The target is an Asp23/Gls24 family envelope stress response protein from Entomoplasmatales.

Target sequence: MNTIDKSVIKVIKDAIVTVPGVVSFSNFNADSYDEIATNDINNAIEFTNTDNITRFRIHVIILSGVNIKDVIKEIQIRVKYELEKISKFTMKYMVDVVVDDLA

Starting nanobody, numbered sequentially: DVQLVESGGGLVQAGGSLRLSCAASGFTFSNYAMYWGRQAPGKGREWVSGISSKGDFTAYASSVKGRFTISRDNAKNTLYLQMNNLKPEDTALYYCARYDFSKPPRELYWGQGTQVTVSS

Modelled complex:
Amino acid sequence: MNTIDKSVIKVIKDAIVTVPGVVSFSNFNADSYDEIATNDINNAIEFTNTDNITRFRIHVIILSGVNIKDVIKEIQIRVKYELEKISKFTMKYMVDVVVDDLA
Amino acid sequence: DVQLVESGGGLVQAGGSLRLSCAASGFTFSNYAMYWGRQAPGKGREWVSGISSKGDFTAYASSVKGRFTISRDNAKNTLYLQMNNLKPEDTALYYCARYDFSKPPRELYWGQGTQVTVSS
């Protein structure tokens, strides 16, 4: 069982609402494309440990017409910073953002 | 209770300027990105501009970039939209908004809006 700590989930959620452009999390395991939008962040985050780095891949839906690259970059920076801050900068994180749909 | 109250709309000649305000209450304003959207008659609602929680990152729809400036004053819980060089196609009901991930997905929390009318 691969359970993500509730404090990490809260940090990711709190960071993402600070960035304009994200309209929803995306359930990458949804049965159909029409059902990917979700507020259940546990269904939107992939988590792996490789070597000394914890990687998160966050699936989102972004506003149509925003600069996608800028929004993704801003999310990555803020989430990484906040995750490292809760570890008091003793842990390294990599954050990937996948845009599954435009709204 | 979350409240977003827009003001500053009105009638203006093409080429003119207006400054919209949005007073926010019922949540920690400084923790949220904020948005302006608009809805013209006979059209769907469209986003106009967004600003990060600290104001250090902004985004604009291509139709308004270079003419509109979003800003915020977190001490006053207020969001602003400075609109310059207004065009008749900017005529719309303007809303401030926040995404609310505690509600069904893709839902925005909108204010009631303020009317902007640009005459030729």

All structures and changes in binding described here come from computation, not measurement.

## Candidate 1: Ser52 to Arg

The binder bearing the mutation serine 52 to arginine is predicted to stick far less well than the starting design, which serves as the template until a candidate improves on it. In CDR2, Ser52 only grazes the target's Thr18, Pro20 and Arg78. The mutant has no reliable pose, perhaps because arginine is too large for this space.

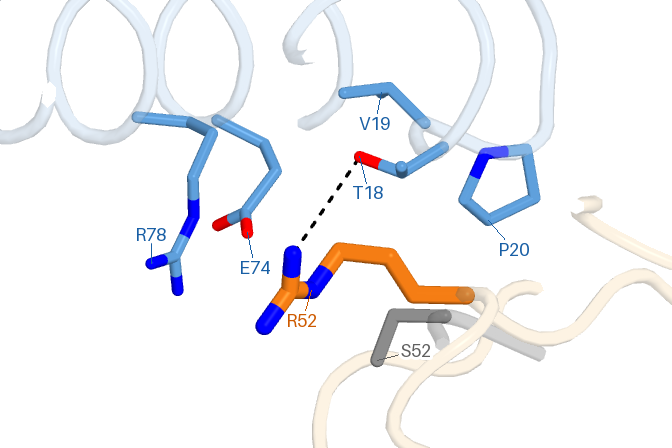
Serine 52 (gray) to arginine (orange), with target Thr18, Pro20, Glu74 and Arg78 in blue. In every panel, a dashed line is a polar contact in that particular model; the text counts only contacts that most of the models share.

## Candidate 2: Phe101 to Val

Following the mutation of phenylalanine 101 to valine, the binder is expected to hold much less tightly. This CDR3 residue lies against target Val17, Val22, Val23 and Phe25. Valine is also hydrophobic but probably too short to span that patch, and no convincing complex emerges.

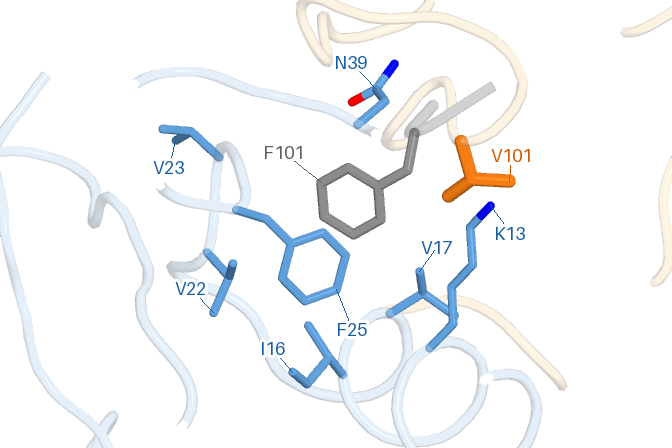
Phenylalanine 101 to valine, overlaid on the template's pose, with target Val17, Val22, Val23 and Phe25.

## Candidate 3: Ala33 to Val

With the template as the baseline, alanine 33 to valine sharply lowers predicted affinity. Ala33, in CDR1, forms a backbone-to-backbone hydrogen bond with target Val17 and nestles against Thr18, Val19 and Pro20. The mutant's placement is uncertain, but a branched side chain may force the backbones apart.

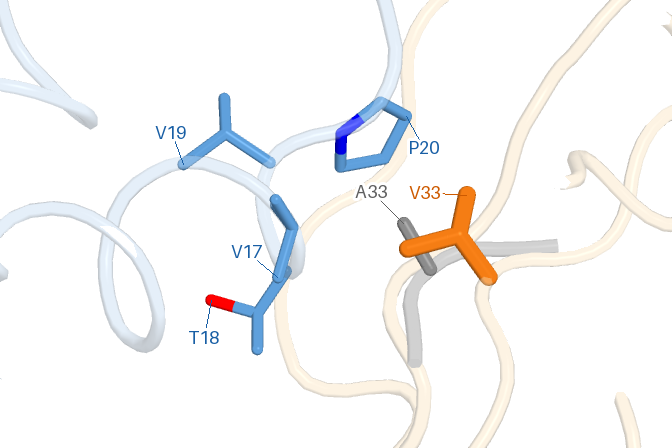
Alanine 33 to valine, with target Val17 through Pro20.

## Candidate 4: Ser52 to Asp

Serine 52 to aspartate deserves a look because it severely impairs modelled binding. Where serine made only light contact, Asp52 rests on target Pro20 and forms a salt bridge with Arg78. However, the binder's Asp56 loses its own bridge to that arginine, suggesting that the neighboring carboxylates compete for the same partner.

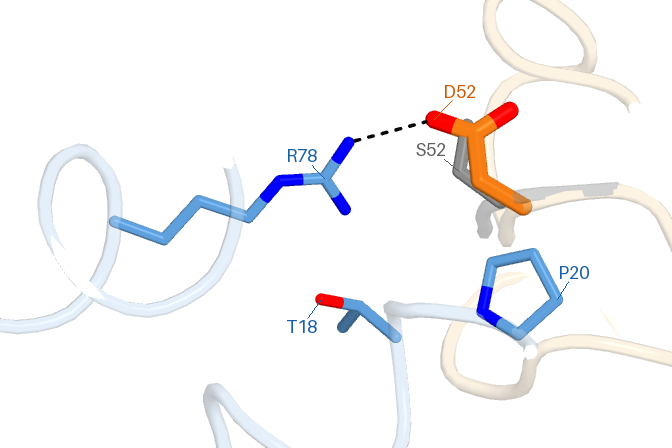
Serine 52 to aspartate, with target Thr18, Pro20 and Arg78.

## Candidate 5: Ser52 to Asn

The effect of serine 52 to asparagine is a large drop in predicted binding. Serine's light touch near target Pro20 gives way to an unresolved pose. Since positive, negative and neutral replacements all fare badly, their extra size is a plausible common cause.

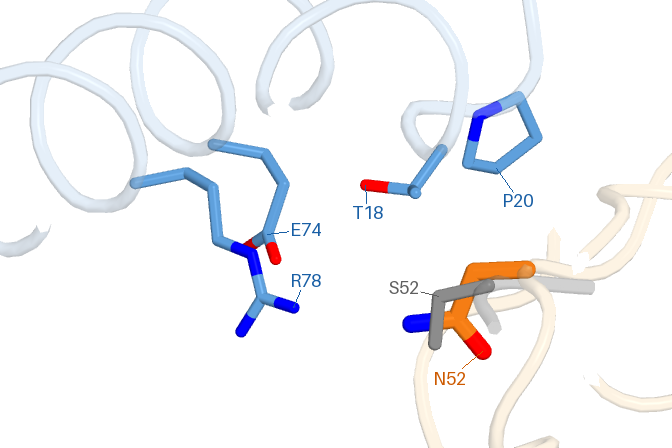
Serine 52 to asparagine, with target Thr18, Pro20, Glu74 and Arg78.

## Candidate 6: Tyr35 to Lys

A binder carrying tyrosine 35 to lysine is computed to stick far worse than the template. Tyr35, in CDR1, leans on target Pro20 and Leu63 and hydrogen-bonds to the Gly21 backbone. Lysine yields no dependable pose, possibly because it replaces a flat ring with a charge in nonpolar surroundings.

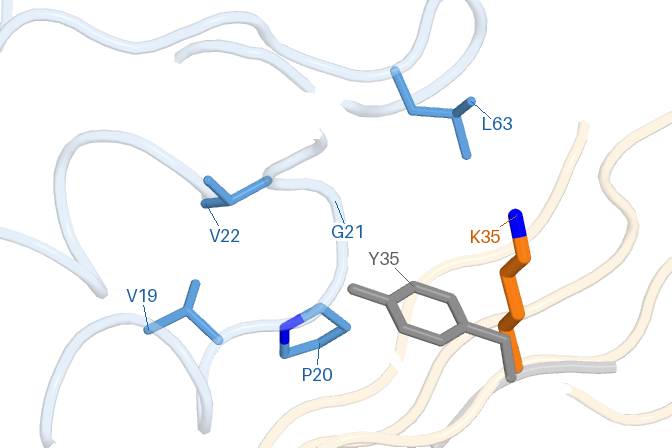
Tyrosine 35 to lysine, with target Pro20, Gly21 and Leu63.

## Candidate 7: Asp56 to Glu

After aspartate 56 is changed to glutamate, the binder is expected to bind much more weakly. In CDR2, Asp56 pairs with target Arg78 while lying near the like-charged Glu74. An extra methylene could upset this balance of attraction and repulsion, although no trustworthy pose is available to show it.

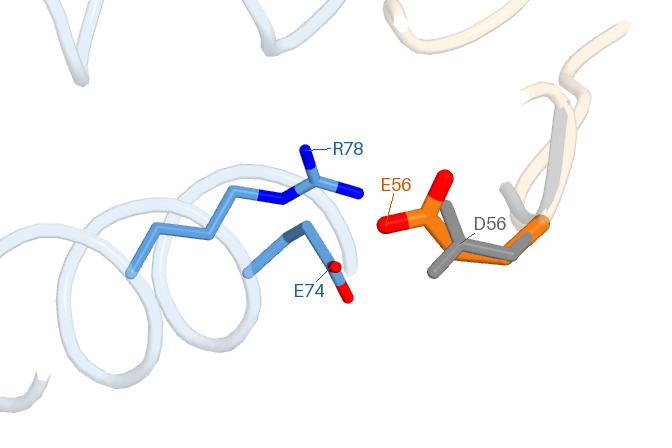
Aspartate 56 to glutamate, overlaid on the template's pose, with target Glu74 and Arg78.

## Candidate 8: Ala33 to Ser

Relative to the template, alanine 33 to serine greatly reduces computed affinity. Alanine's close fit against target Val17 through Pro20 is replaced by no clear arrangement. Serine adds only a hydroxyl, so the site may be sensitive to polarity as well as bulk.

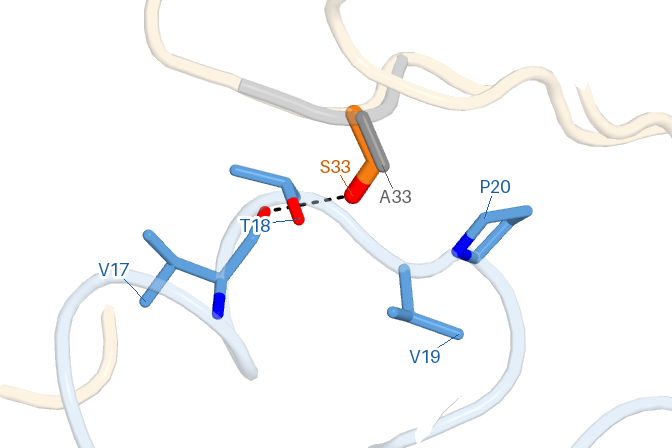
Alanine 33 to serine, with target Val17 through Pro20.

## Candidate 9: Ala33 to Tyr

Alanine 33 to tyrosine merits attention because it badly weakens predicted binding. The mutant cannot be placed with confidence. An aromatic ring presumably cannot fit where alanine's methyl meets target Thr18, Val19 and Pro20.

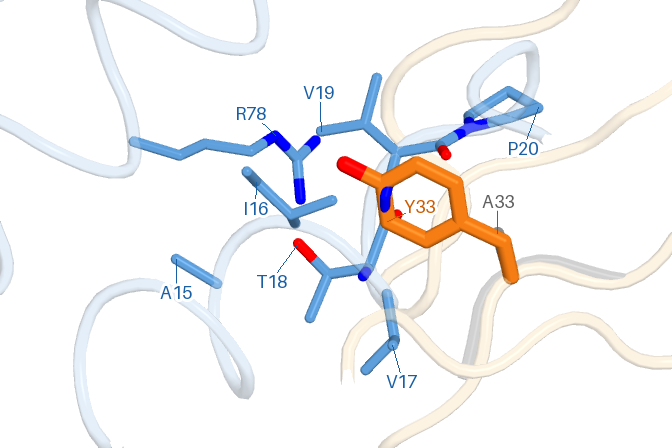
Alanine 33 to tyrosine, overlaid on the template's pose, with target Ala15 through Pro20 and Arg78.

## Candidate 10: Ala33 to Arg

The result of alanine 33 to arginine is modelled binding far below the template's. Again no firm pose emerges. Although flexible, arginine is long and charged, and probably obstructs the close approach to the backbone of target Val17.

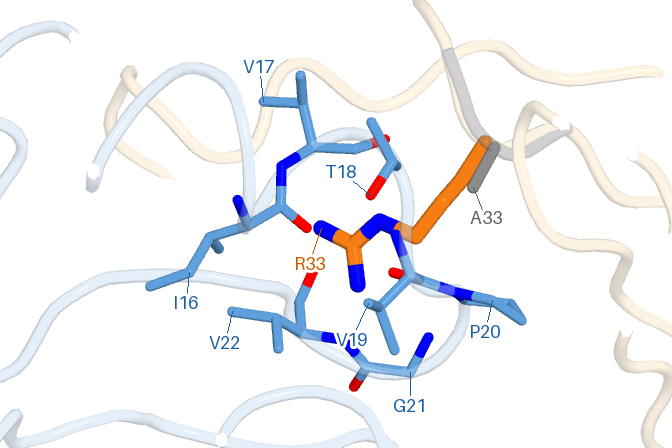
Alanine 33 to arginine, overlaid on the template's pose, with target Ile16 through Val22.

## Candidate 11: Ser102 to Lys

The binder with serine 102 changed to lysine is predicted to adhere much worse than the template. Ser102, in CDR3, merely brushes target Asn39, and the mutant has no well-defined pose. So slight a contact does not explain so large a loss.

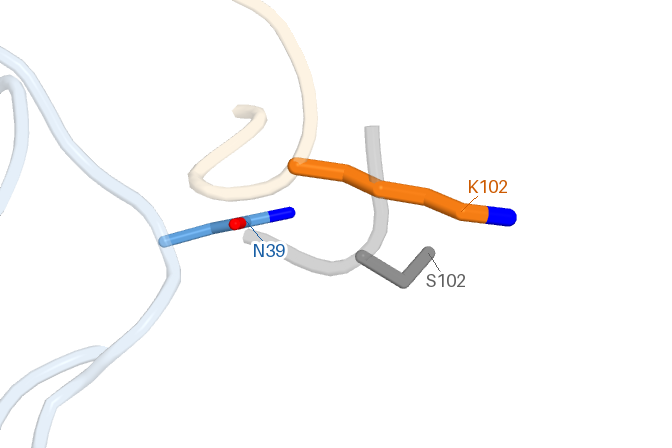
Serine 102 to lysine, with target Asn39.

## Candidate 12: Phe57 to Lys

Following phenylalanine 57 to lysine, the binder is expected to grip far less tightly. This CDR2 ring lies across target Pro20, Asp70 and Glu74. Lysine might seem suited to the acidic pair, yet it gives no credible complex, suggesting that the ring's broad surface matters more than a complementary charge.

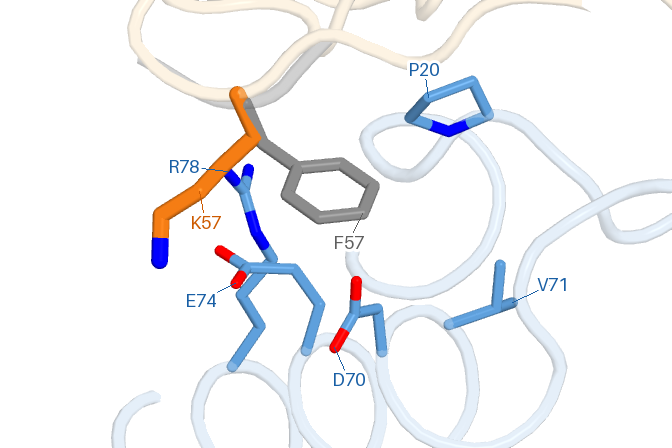
Phenylalanine 57 to lysine, overlaid on the template's pose, with target Pro20, Asp70 and Glu74.

## Candidate 13: Gly50 to Ile

Against the template, glycine 50 to isoleucine steeply lowers predicted affinity. Gly50, in CDR2, just reaches target Pro20. The mutant's pose is uncertain, but a bulky side chain may crowd either that proline or neighboring binder residues.

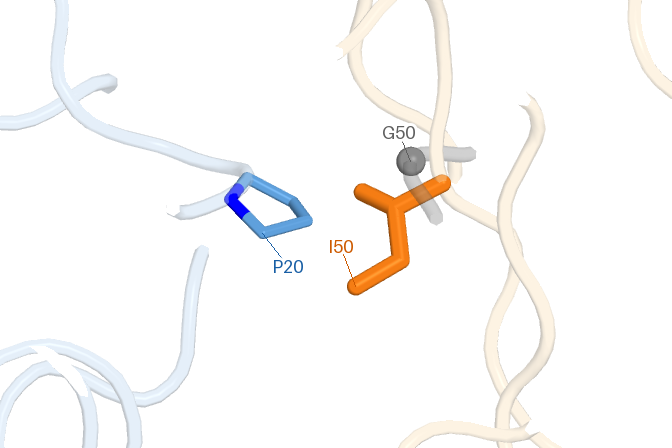
Glycine 50 to isoleucine, with target Pro20.

## Candidate 14: Lys103 to Asn

Lysine 103 to asparagine deserves a look because it improves predicted binding. In CDR3, Lys103 has a backbone hydrogen bond with target Asn39. Asn103 only skims that residue, and the binder's Ser102 takes up such a bond instead. The loop may settle more comfortably, though the exchange alone does not explain the gain. This candidate becomes the template.

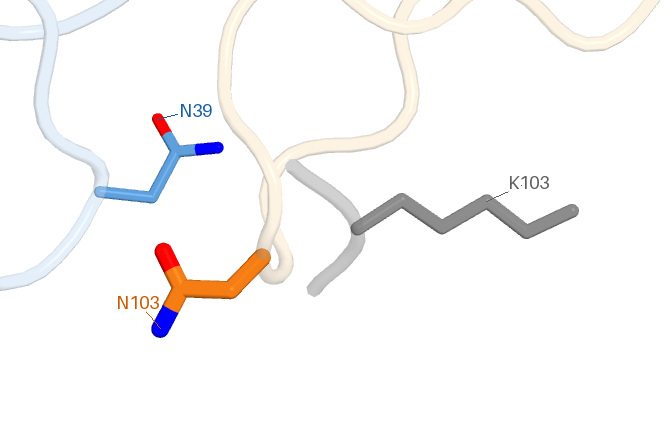
Lysine 103 to asparagine, with target Asn39.

## Candidate 15: Pro104 to Val

The effect of proline 104 to valine is stronger computed binding than the new template's. Either residue at this CDR3 position makes only glancing contact with target Asn39. Elsewhere, binder Pro105 now presses against that asparagine, and binder Ser52 against target Pro20. Releasing proline's backbone constraint may let the binder seat more closely. The template now carries both Asn103 and Val104.

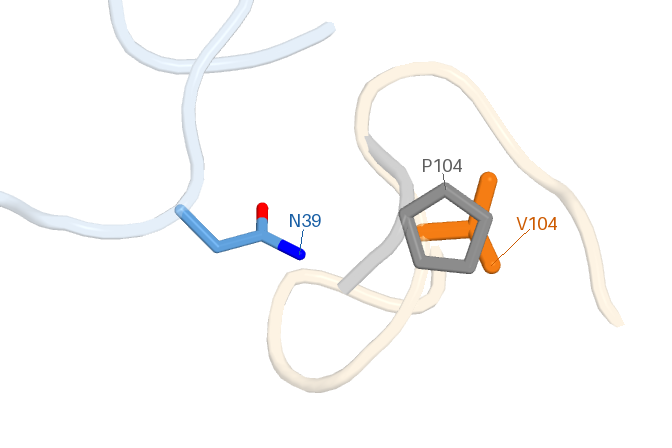
Proline 104 to valine, with target Asn39.

## Candidate 16: Ala33 to Met

The binder bearing alanine 33 to methionine is predicted to stick far worse than the template. Met33 touches target Val17 and Thr18 but gives up alanine's backbone hydrogen bond and its packing against Val19 and Pro20. Binder Tyr32 loses target Val17, and framework Trp47 loses target Ser64 and Gly65.

New contacts appear between binder Phe57, Ser62 and Lys65 and target Val19, Gly65 and Asp70, respectively. The larger side chain seems to shift the binder into a poorer fit, and Ala33 is retained.

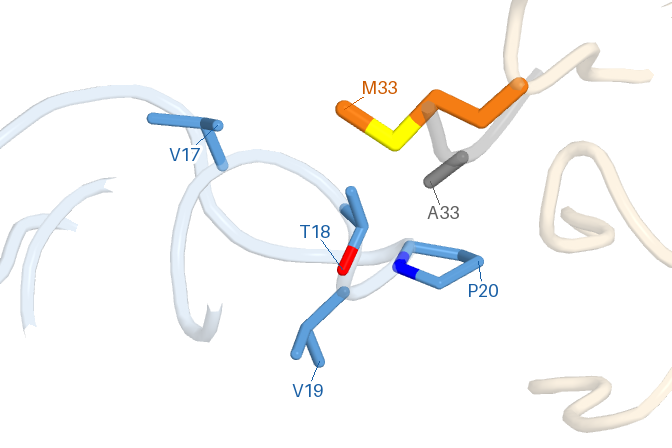
Alanine 33 to methionine, with target Val17 through Pro20.

## Candidate 17: Pro105 to Ser

After proline 105 is changed to serine, the binder is expected to bind less tightly. Pro105, in CDR3, rests against target Ala37, Thr38 and Asn39, whereas serine makes no consistent contact. Binder Phe101 also loses a backbone hydrogen bond with target Lys13, and binder Arg106 loses its packing against target Ala37. The proline ring probably supplies both contact surface and loop rigidity, and it stays in the template.

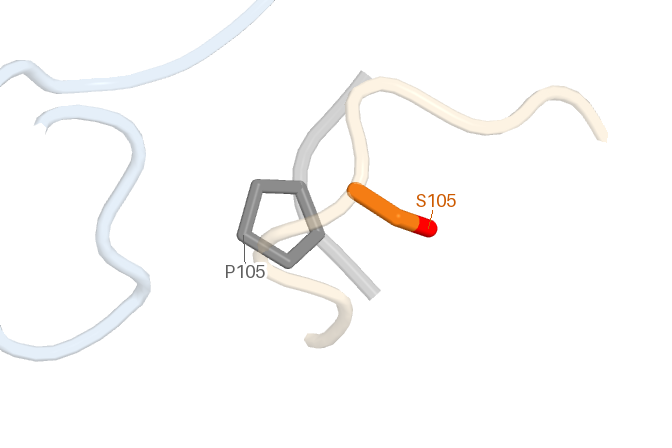
Proline 105 to serine, with the template overlaid on the new pose and no target residue near enough to draw.

## The final design

The best design is candidate 15, which combines lysine 103 to asparagine with proline 104 to valine. It is predicted to bind far better than the starting nanobody, and its interface is modelled with confidence. In this complex, the backbone hydrogen bond with target Asn39 comes from binder Asn103.

Final sequence: DVQLVESGGGLVQAGGSLRLSCAASGFTFSNYAMYWGRQAPGKGREWVSGISSKGDFTAYASSVKGRFTISRDNAKNTLYLQMNNLKPEDTALYYCARYDFSNVPRELYWGQGTQVTVSS

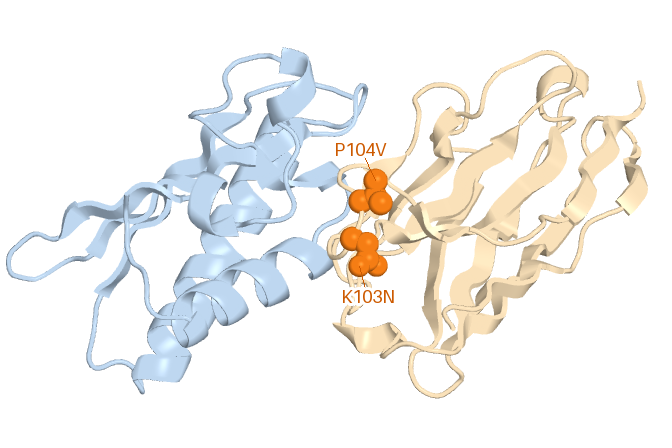
The final complex, with the target pale blue, the binder pale orange, and the side chains of binder Asn103 and Val104 as orange spheres.

## What the target wants

The predictions favor a close fit around target Val17 through Pro20. On the binder, this means alanine at 33, small residues at 50 and 52, and aromatic rings at 35 and 57. Aspartate at 56 is preferred to glutamate as the partner for target Arg78. Framework Trp47, never varied here, covers target Leu63 through Val66.

In CDR3, the predictions favor phenylalanine at 101 for the target's valine-rich patch and proline at 105 against target Ala37 through Asn39, while the untested Arg106 pairs with target Asp101. The gains come from asparagine at 103 and valine at 104, which probably act through loop shape.

The changes to avoid are added bulk at binder positions 33, 50 and 52, lysine at 35, 57 or 102, and loss of the ring at 101 or 105.